The target is the bacterial small ribosomal subunit protein uS9.

Target sequence: MDDRTYATGRRKEAIAKVWIRPGQGEIIVNNKEMGAYFNRKTAEMVVRQPMVLTETLTSVDIKATVLGGGLSGQAGALRLGISKALMFSNPDFRAPLKKAGFLTRDSRKVERKKYGRPGARKRFQFSKR

Starting antibody Fv, numbered sequentially along each chain: VH: EVQLVQSGAEVKKPGASVKVSCKASGYTFDEDISHWVRQAPGQGLEWIGGIVPGHDVIYYRRKFQGRVTMTADTSTSTVYMELSSLRSEDTAVYYCARNDYERRGGSSAIVYWGQGTLVTVSS VL: DVQVTQSPSSLSASVGDRVTITCRSSQSLLSRLGKNGLSWYLHKPGKAPQLLIYDASTRASGVPDRFSGSGSGTDFTLTISSLQPEDFATYYCLQYLYLPPTFGQGTKVEIK

This is the structural model for those sequences.
Amino acid sequence: MDDRTYATGRRKEAIAKVWIRPGQGEIIVNNKEMGAYFNRKTAEMVVRQPMVLTETLTSVDIKATVLGGGLSGQAGALRLGISKALMFSNPDFRAPLKKAGFLTRDSRKVERKKYGRPGARKRFQFSKR
Amino acid sequence: EVQLVQSGAEVKKPGASVKVSCKASGYTFDEDISHWVRQAPGQGLEWIGGIVPGHDVIYYRRKFQGRVTMTADTSTSTVYMELSSLRSEDTAVYYCARNDYERRGGSSAIVYWGQGTLVTVSS
Amino acid sequence: DVQVTQSPSSLSASVGDRVTITCRSSQSLLSRLGKNGLSWYLHKPGKAPQLLIYDASTRASGVPDRFSGSGSGTDFTLTISSLQPEDFATYYCLQYLYLPPTFGQGTKVEIK
């Protein structure tokens, strides 16, 4: 329990707190098995997307608490939190998760505020500092 | 260009807490990890934990779980590490550090280091 | 936790010598993308650690050509082809593929 990666995700009014560790594929949401909690296949699919993409469905355990919003918003918040925790845990996952759009708060691009950058929308520099 | 500047040395009694700050300047990517590492006298480097600023992702090494808290203030580009219930064994130089995903092709290698903060725990 | 073990613990050398330091990991550090999650640092008393090599073999910006890294999987080597006066320091490897990241115990390189 104590060696888990902690992350949060938000979608509209929904907030997800996520704890991930190496495991066998258990997903617990608000003290229930994920399918029992959502009881909606579309929400379950959204939650599984990051782990399908990174091939970790059967190699991580997830404990989460979600609150606020509706079930769709909660599934989106959870996906974001899971994606952040996966990226922190394994650097190989960053590129595919980013490409799939799982590291943003909503479906449209959110302009990132970068530390020390002039203007939030300019975010890539490929030259040496 | 990226610089990490830490708060000054501290002397603490056993049982107290210490909070070390680390202010970043220059270009940083919002997904970069802020790390904390320490070195006790005569010992090697020891990783303590990491946080992505904004408190979105946190991991504490088990040895420090329950005694360490990492926080960030994005408005001042500062991260903090607080270590509580201090013991003499916690006497060390504490470093903040960061990776740089954008300039290192997505590598999680630690690239930038603060100057270090000596924390001395003595009665 | 993944253990990394450096060898030797210390060595004495003269300016101009070729120096070799090894780092062995208890688990493979080769990721699914074909990168090794191992870095090398130079550390002098009173100074911050300095990154030399990352991803096992990629030299960091501004690091002289005399520093090179090699190896894959579990066995890694830092080589200094011709030791300079500023290279007398303690060297650390770090694995960062698995949480928590773990350092080797260090190799002190001293002047002979």

All structures and binding changes described here are computed predictions, plausible estimates that have not been measured.

## Mutant 1

What happens with two heavy-chain substitutions, Y to F at position 27 in CDR-H1 and S to M at position 108 in CDR-H3?

Result: Computed binding goes down sharply, so the start remains the running best. Originally, heavy-chain Y27 grazes target Y115 and S108 rests against target P91. The mutant cannot be placed reliably on the target, and neither substitution can be blamed alone.

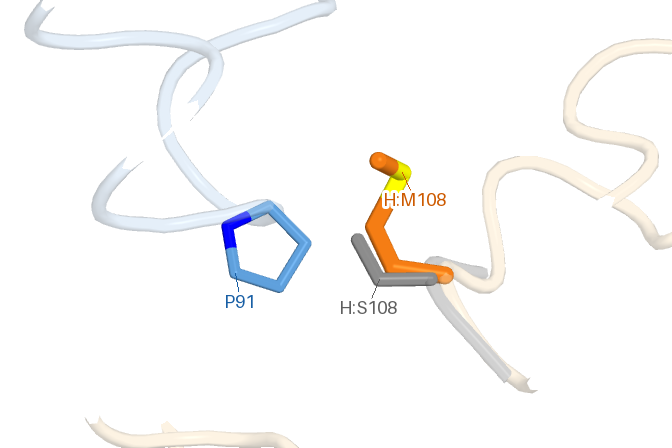
Heavy-chain S to M at position 108 is overlaid on the earlier pose near target P91, with the old side chain gray, the new one orange and the target blue. Only one of the repeated predictions is pictured each time, with dashes for its possible hydrogen bonds; the description keeps to bonds found in a majority of the models.

## Mutant 2

How does I to R at heavy-chain position 58, in CDR-H2, fare?

Result: Computed binding goes up, and R58 joins the running best. Both residues pack against target Y6 and share a backbone hydrogen bond with it. As the binder shifts, heavy-chain H55 gains packing and a backbone hydrogen bond with target K84, while heavy-chain D56 loses its salt bridge to K84 and settles against target T8. The benefit may come from this rearrangement of the loop.

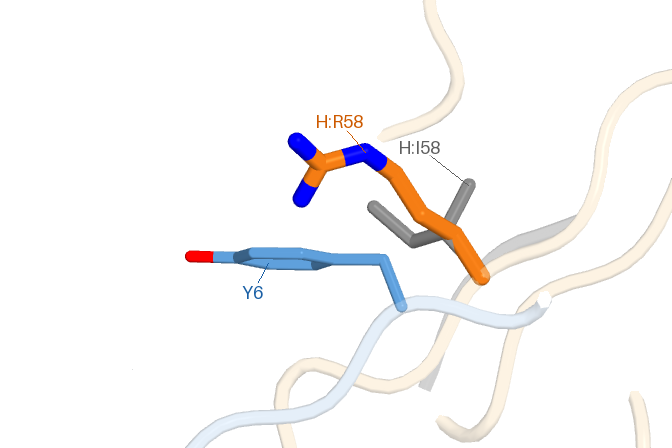
Heavy-chain I to R at position 58 is shown beside target Y6.

## Mutant 3

What does S to E at heavy-chain position 108 do?

Result: It sends computed binding down and is not kept. Serine lies against target P91, whereas glutamate, in a different binding pose, forms a salt bridge with target R40 and a hydrogen bond to the backbone of target K41. Attractive new contacts apparently do not make up for leaving the earlier arrangement.

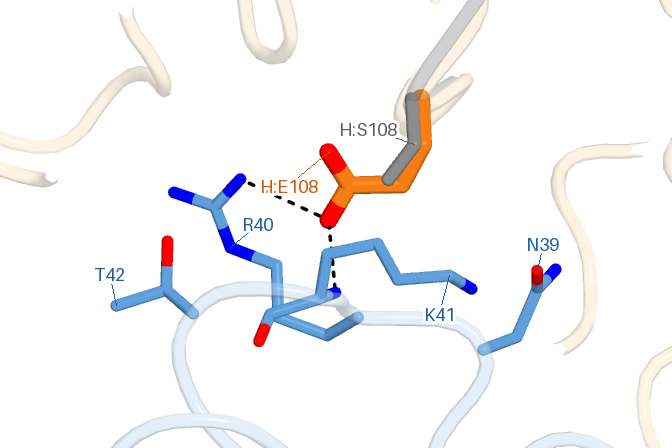
Heavy-chain S to E at position 108 appears near target R40 and K41, with the old binder overlaid on the new pose.

## Mutant 4

What follows from G to Y at light-chain position 37, in CDR-L1?

Result: Computed binding rises, and Y37 is carried forward with heavy-chain R58. Glycine has no lasting contact, while tyrosine packs against target P91 and D92 and hydrogen-bonds to D92. A ring tipped with a hydroxyl seems to suit this loop, outweighing the packing lost between heavy-chain F29 and target R94 and between heavy-chain E31 and target M87.

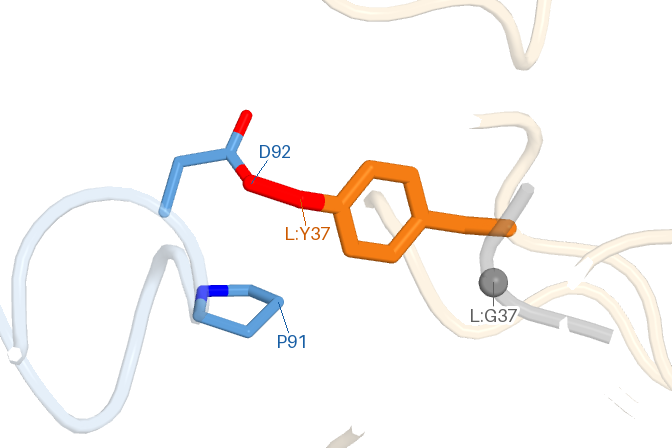
Light-chain G to Y at position 37 is shown with target P91 and D92.

## Mutant 5

What if the light chain takes L to Y at position 33 in CDR-L1 and L to F at position 99 in CDR-L3?

Result: Computed binding falls steeply, and both leucines stay. The pose shifts, yet light-chain position 33 still meets target D92, and position 99 still meets target F88 and S89. These contacts do not explain the loss, though one or both rings may be too bulky.

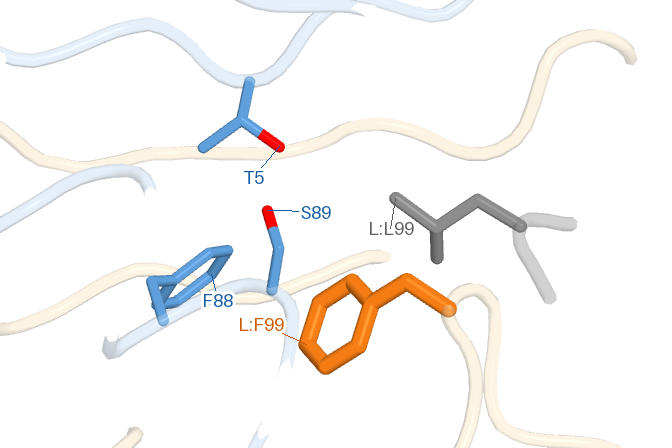
Light-chain L to F at position 99 is shown among target T5, F88 and S89.

## Mutant 6

What is the effect of T to I at heavy-chain position 28, in CDR-H1?

Result: Computed binding holds about level, and the running best keeps T28. Threonine has no stable target partner, and isoleucine only brushes target F126, suggesting that this position lies at the margin of the interface.

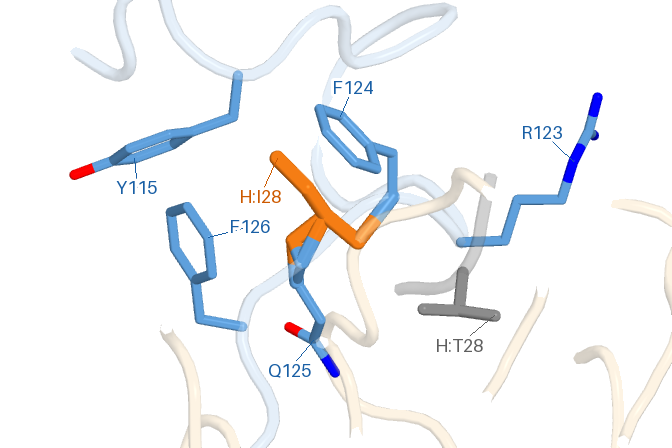
Heavy-chain T to I at position 28 appears near target Y115 and F126, with the old binder overlaid on the new pose.

## Mutant 7

How do Y to Q at heavy-chain position 101, in CDR-H3, and Y to H at light-chain position 37 act together?

Result: The pair takes computed binding down, so both tyrosines remain. Heavy-chain Y101 packs against target R94, which glutamine scarcely reaches. Light-chain H37 still meets target P91 but lacks tyrosine's packing and hydrogen bond with target D92. Either loss could matter, despite a new contact between heavy-chain R62 and target D3.

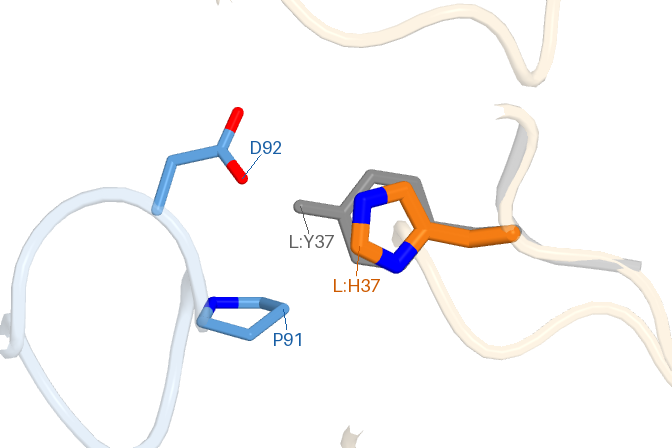
Light-chain Y to H at position 37 appears beside target P91 and D92, with the old binder overlaid on the new pose.

## Mutant 8

What comes of R to T at heavy-chain position 58?

Result: Computed binding goes down, and R58 stays. Threonine preserves the backbone hydrogen bond with target Y6 but no longer packs against it, and heavy-chain D56 loses a hydrogen bond to target T8. Threonine is probably too short to cover the ring as arginine can.

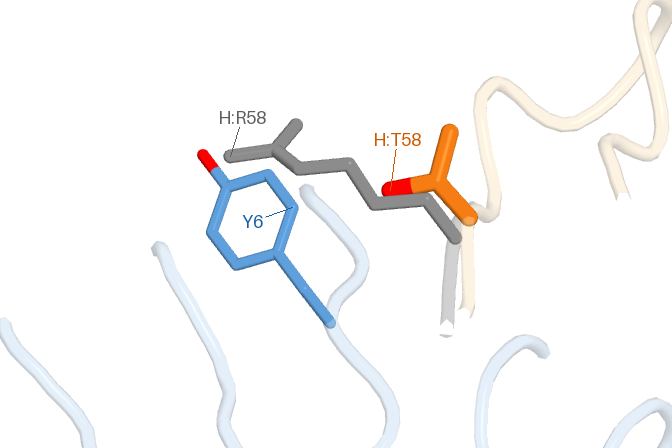
Heavy-chain R to T at position 58 is shown beside target Y6.

## Mutant 9

How does the design respond to H to Y at heavy-chain position 55, in CDR-H2?

Result: Its computed binding drops, so H55 is retained. Tyrosine touches target K84, M87, L103, T104 and R105, but histidine's backbone hydrogen bond to K84 is gone. Heavy-chain R58 also stops packing against target Y6, and hydrogen bonds from heavy-chain D56 to target T8 and light-chain S31 to target D92 disappear. These losses seem to outweigh the gains, which include a salt bridge from light-chain K35 to target D92.

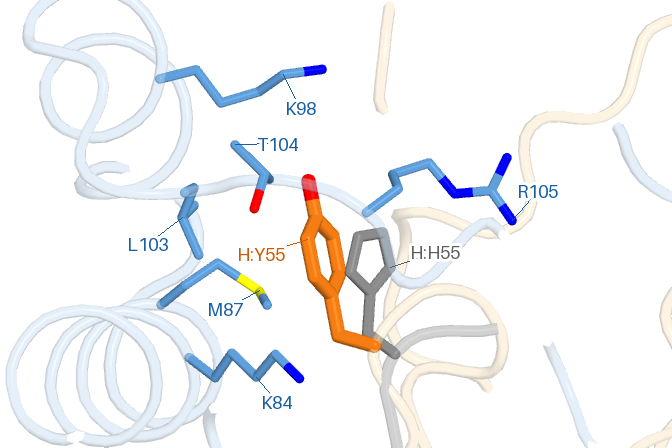
Heavy-chain H to Y at position 55 appears among target K84, M87 and L103 to R105, with the old binder overlaid on the new pose.

## Mutant 10

What happens when R to T at heavy-chain position 58 accompanies Y to R at light-chain position 37?

Result: Computed binding declines, and neither is kept. Heavy-chain T58 again loses packing against target Y6. Light-chain R37 makes a salt bridge with target D92 in place of tyrosine's hydrogen bond and its packing against P91 and D92. Since T58 is unfavorable alone, the effect of R37 remains uncertain.

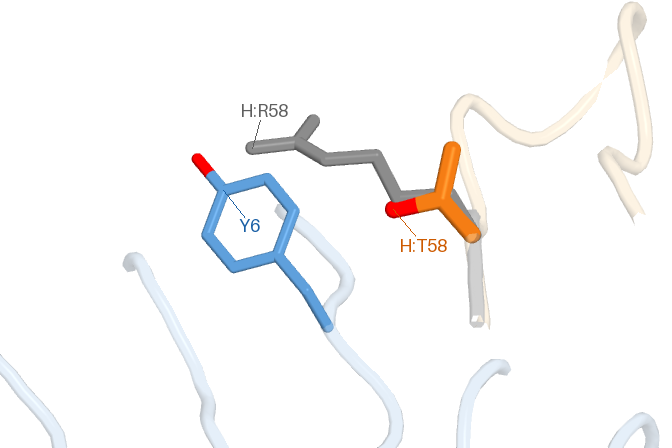
Heavy-chain R to T at position 58 is shown with target Y6 in this double mutant.

## Mutant 11

What about H to E at heavy-chain position 55?

Result: Computed binding is essentially unchanged, and H55 stays. Glutamate keeps the backbone hydrogen bond to target K84 and trades packing against that lysine for a salt bridge. Taken with the tyrosine mutant, this suggests that preserving the loop's backbone contact matters more than charge here.

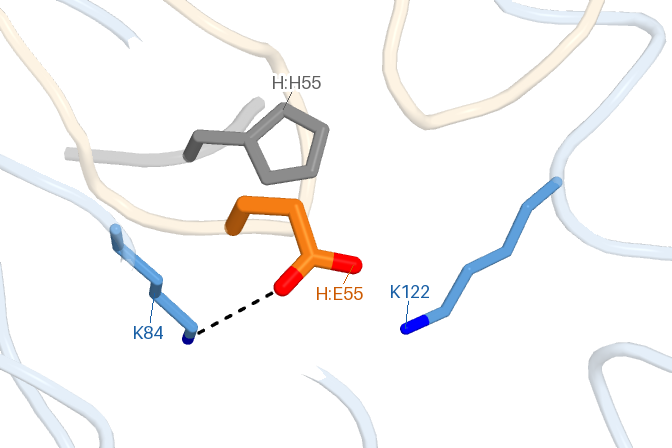
Heavy-chain H to E at position 55 is shown with target K84 and K122.

## Mutant 12

Where do G to R at position 50 and R to N at position 58, both in heavy-chain CDR-H2, take the design?

Result: Computed binding goes far down, and the running best stands. Beforehand, heavy-chain G50 just reaches target F88 and R58 pairs with target Y6. The mutant has no dependable pose. Arginine might crowd the space near F88, but its effect cannot be separated from that of asparagine.

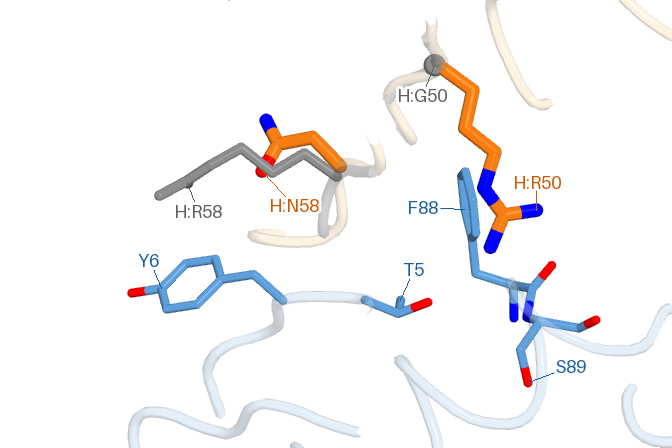
Heavy-chain G to R at position 50 and R to N at position 58 are overlaid on the earlier pose near target Y6 and F88.

## Mutant 13

What does V to W at heavy-chain position 57, in CDR-H2, bring?

Result: A large fall in computed binding leaves V57 in place. Valine nestles among target A7, K84 and F88, while tryptophan keeps only F88. Heavy-chain I33 and Y59 lose their own contact with F88, and the backbone bond between heavy-chain R58 and target Y6 breaks. The large ring probably wedges a snug interface apart.

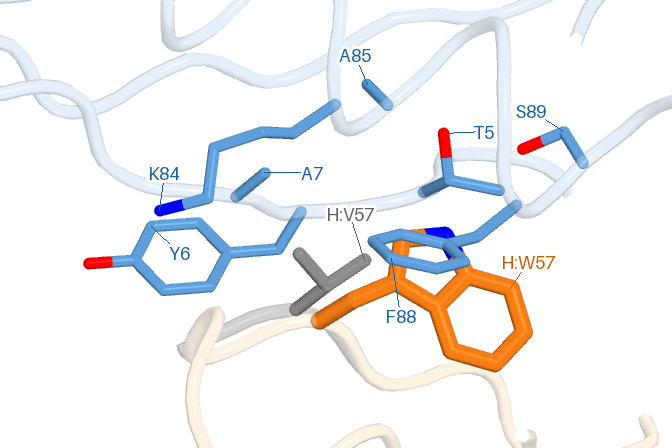
Heavy-chain V to W at position 57 is shown among target Y6, A7, K84 and F88.

## Mutant 14

How does L to H at light-chain position 99 compare with the running best?

Result: Computed binding is lower, so L99 remains. Histidine touches target F88 and S89 as leucine does, but the binder shifts, and heavy-chain H55 and D56 lose hydrogen bonds to target K84 and T8, respectively. A polar ring may seat less well against F88 than an aliphatic side chain.

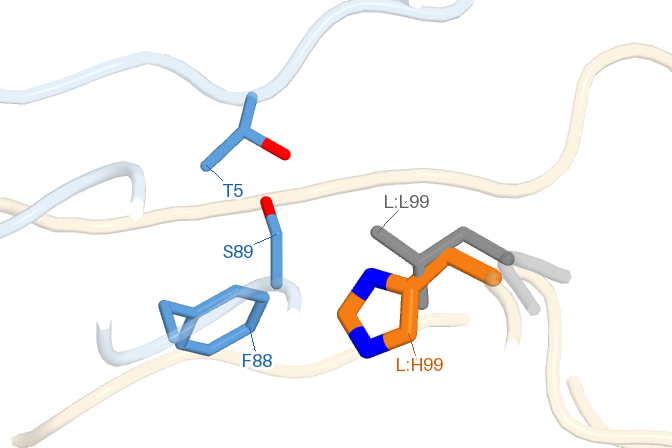
Light-chain L to H at position 99 is shown with target T5, F88 and S89.

## Mutant 15

What results from R to L at heavy-chain position 104, in CDR-H3, with R to K at light-chain position 32, in CDR-L1?

Result: Computed binding goes up, and both substitutions enter the running best. Heavy-chain position 104 has no persistent target contact before or after, and light-chain K32 keeps arginine's salt bridge with target E55. The pose shifts, but the contacts neither explain the gain nor show which substitution supplies it.

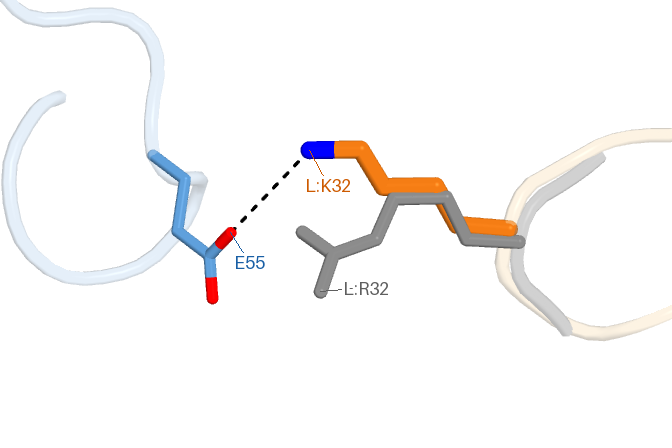
Light-chain R to K at position 32 appears beside target E55, with the old binder overlaid on the new pose.

## Mutant 16

What if the heavy chain takes D to N at position 56 and R to V at position 58, both in CDR-H2?

Result: Computed binding moves down, and neither is adopted. Heavy-chain V58 retains the packing and backbone bond with target Y6. Heavy-chain N56, however, loses aspartate's packing and hydrogen bonds with target T8 and only skims target Y6 and A7. Heavy-chain D32 also loses its salt bridge to target R94, and heavy-chain H55 its bond to target K84. The contacts point toward position 56, but valine may contribute.

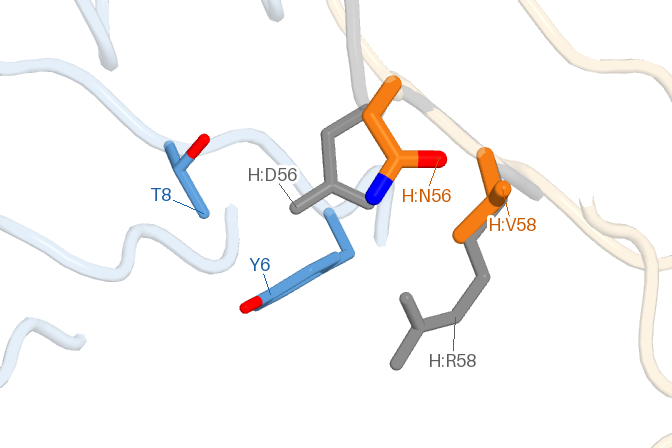
Heavy-chain D to N at position 56 and R to V at position 58 are shown with target Y6 and T8.

## The overall best

Mutant 15 is the best design, with computed binding far above the start and a confidently predicted interface. It carries heavy-chain I to R at position 58 and R to L at position 104, plus light-chain R to K at position 32 and G to Y at position 37.

Final sequence: VH: EVQLVQSGAEVKKPGASVKVSCKASGYTFDEDISHWVRQAPGQGLEWIGGIVPGHDVRYYRRKFQGRVTMTADTSTSTVYMELSSLRSEDTAVYYCARNDYERLGGSSAIVYWGQGTLVTVSS VL: DVQVTQSPSSLSASVGDRVTITCRSSQSLLSKLGKNYLSWYLHKPGKAPQLLIYDASTRASGVPDRFSGSGSGTDFTLTISSLQPEDFATYYCLQYLYLPPTFGQGTKVEIK

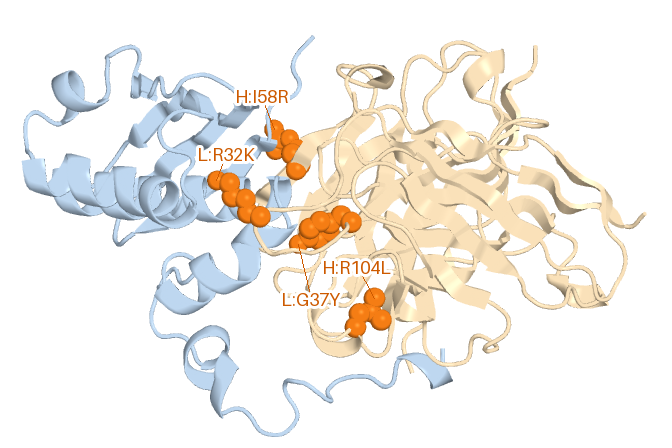
The final complex shows the target in pale blue and the binder in pale orange, with side chains that differ from the start as orange spheres.

## What this target wants

The predictions favor a heavy-chain CDR-H2 that pairs backbone to backbone with the target strand at Y6 and T8. Aspartate suits position 56, a long arginine suits 58, and either histidine or glutamate at 55 holds target K84. Around target F88, they favor modest aliphatic side chains, namely heavy-chain I33, V52 and V57 and light-chain L99, alongside heavy-chain Y59.

At target P91 and D92, the preferred light-chain residue at 37 is tyrosine, which offers both packing and a hydrogen bond. Complementary charges complete the modelled site: heavy-chain E31 and D32 pair with target R94, against which heavy-chain Y101 also lies, and light-chain K32 pairs with target E55.

The predictions disfavor tryptophan at heavy-chain 57, tyrosine at 55, threonine at 58 and glutamate at 108, as well as histidine and possibly other rings at light-chain 99. Added bulk or a new salt bridge appears to be of little use if it disturbs the strand pairing or the close fit around target F88.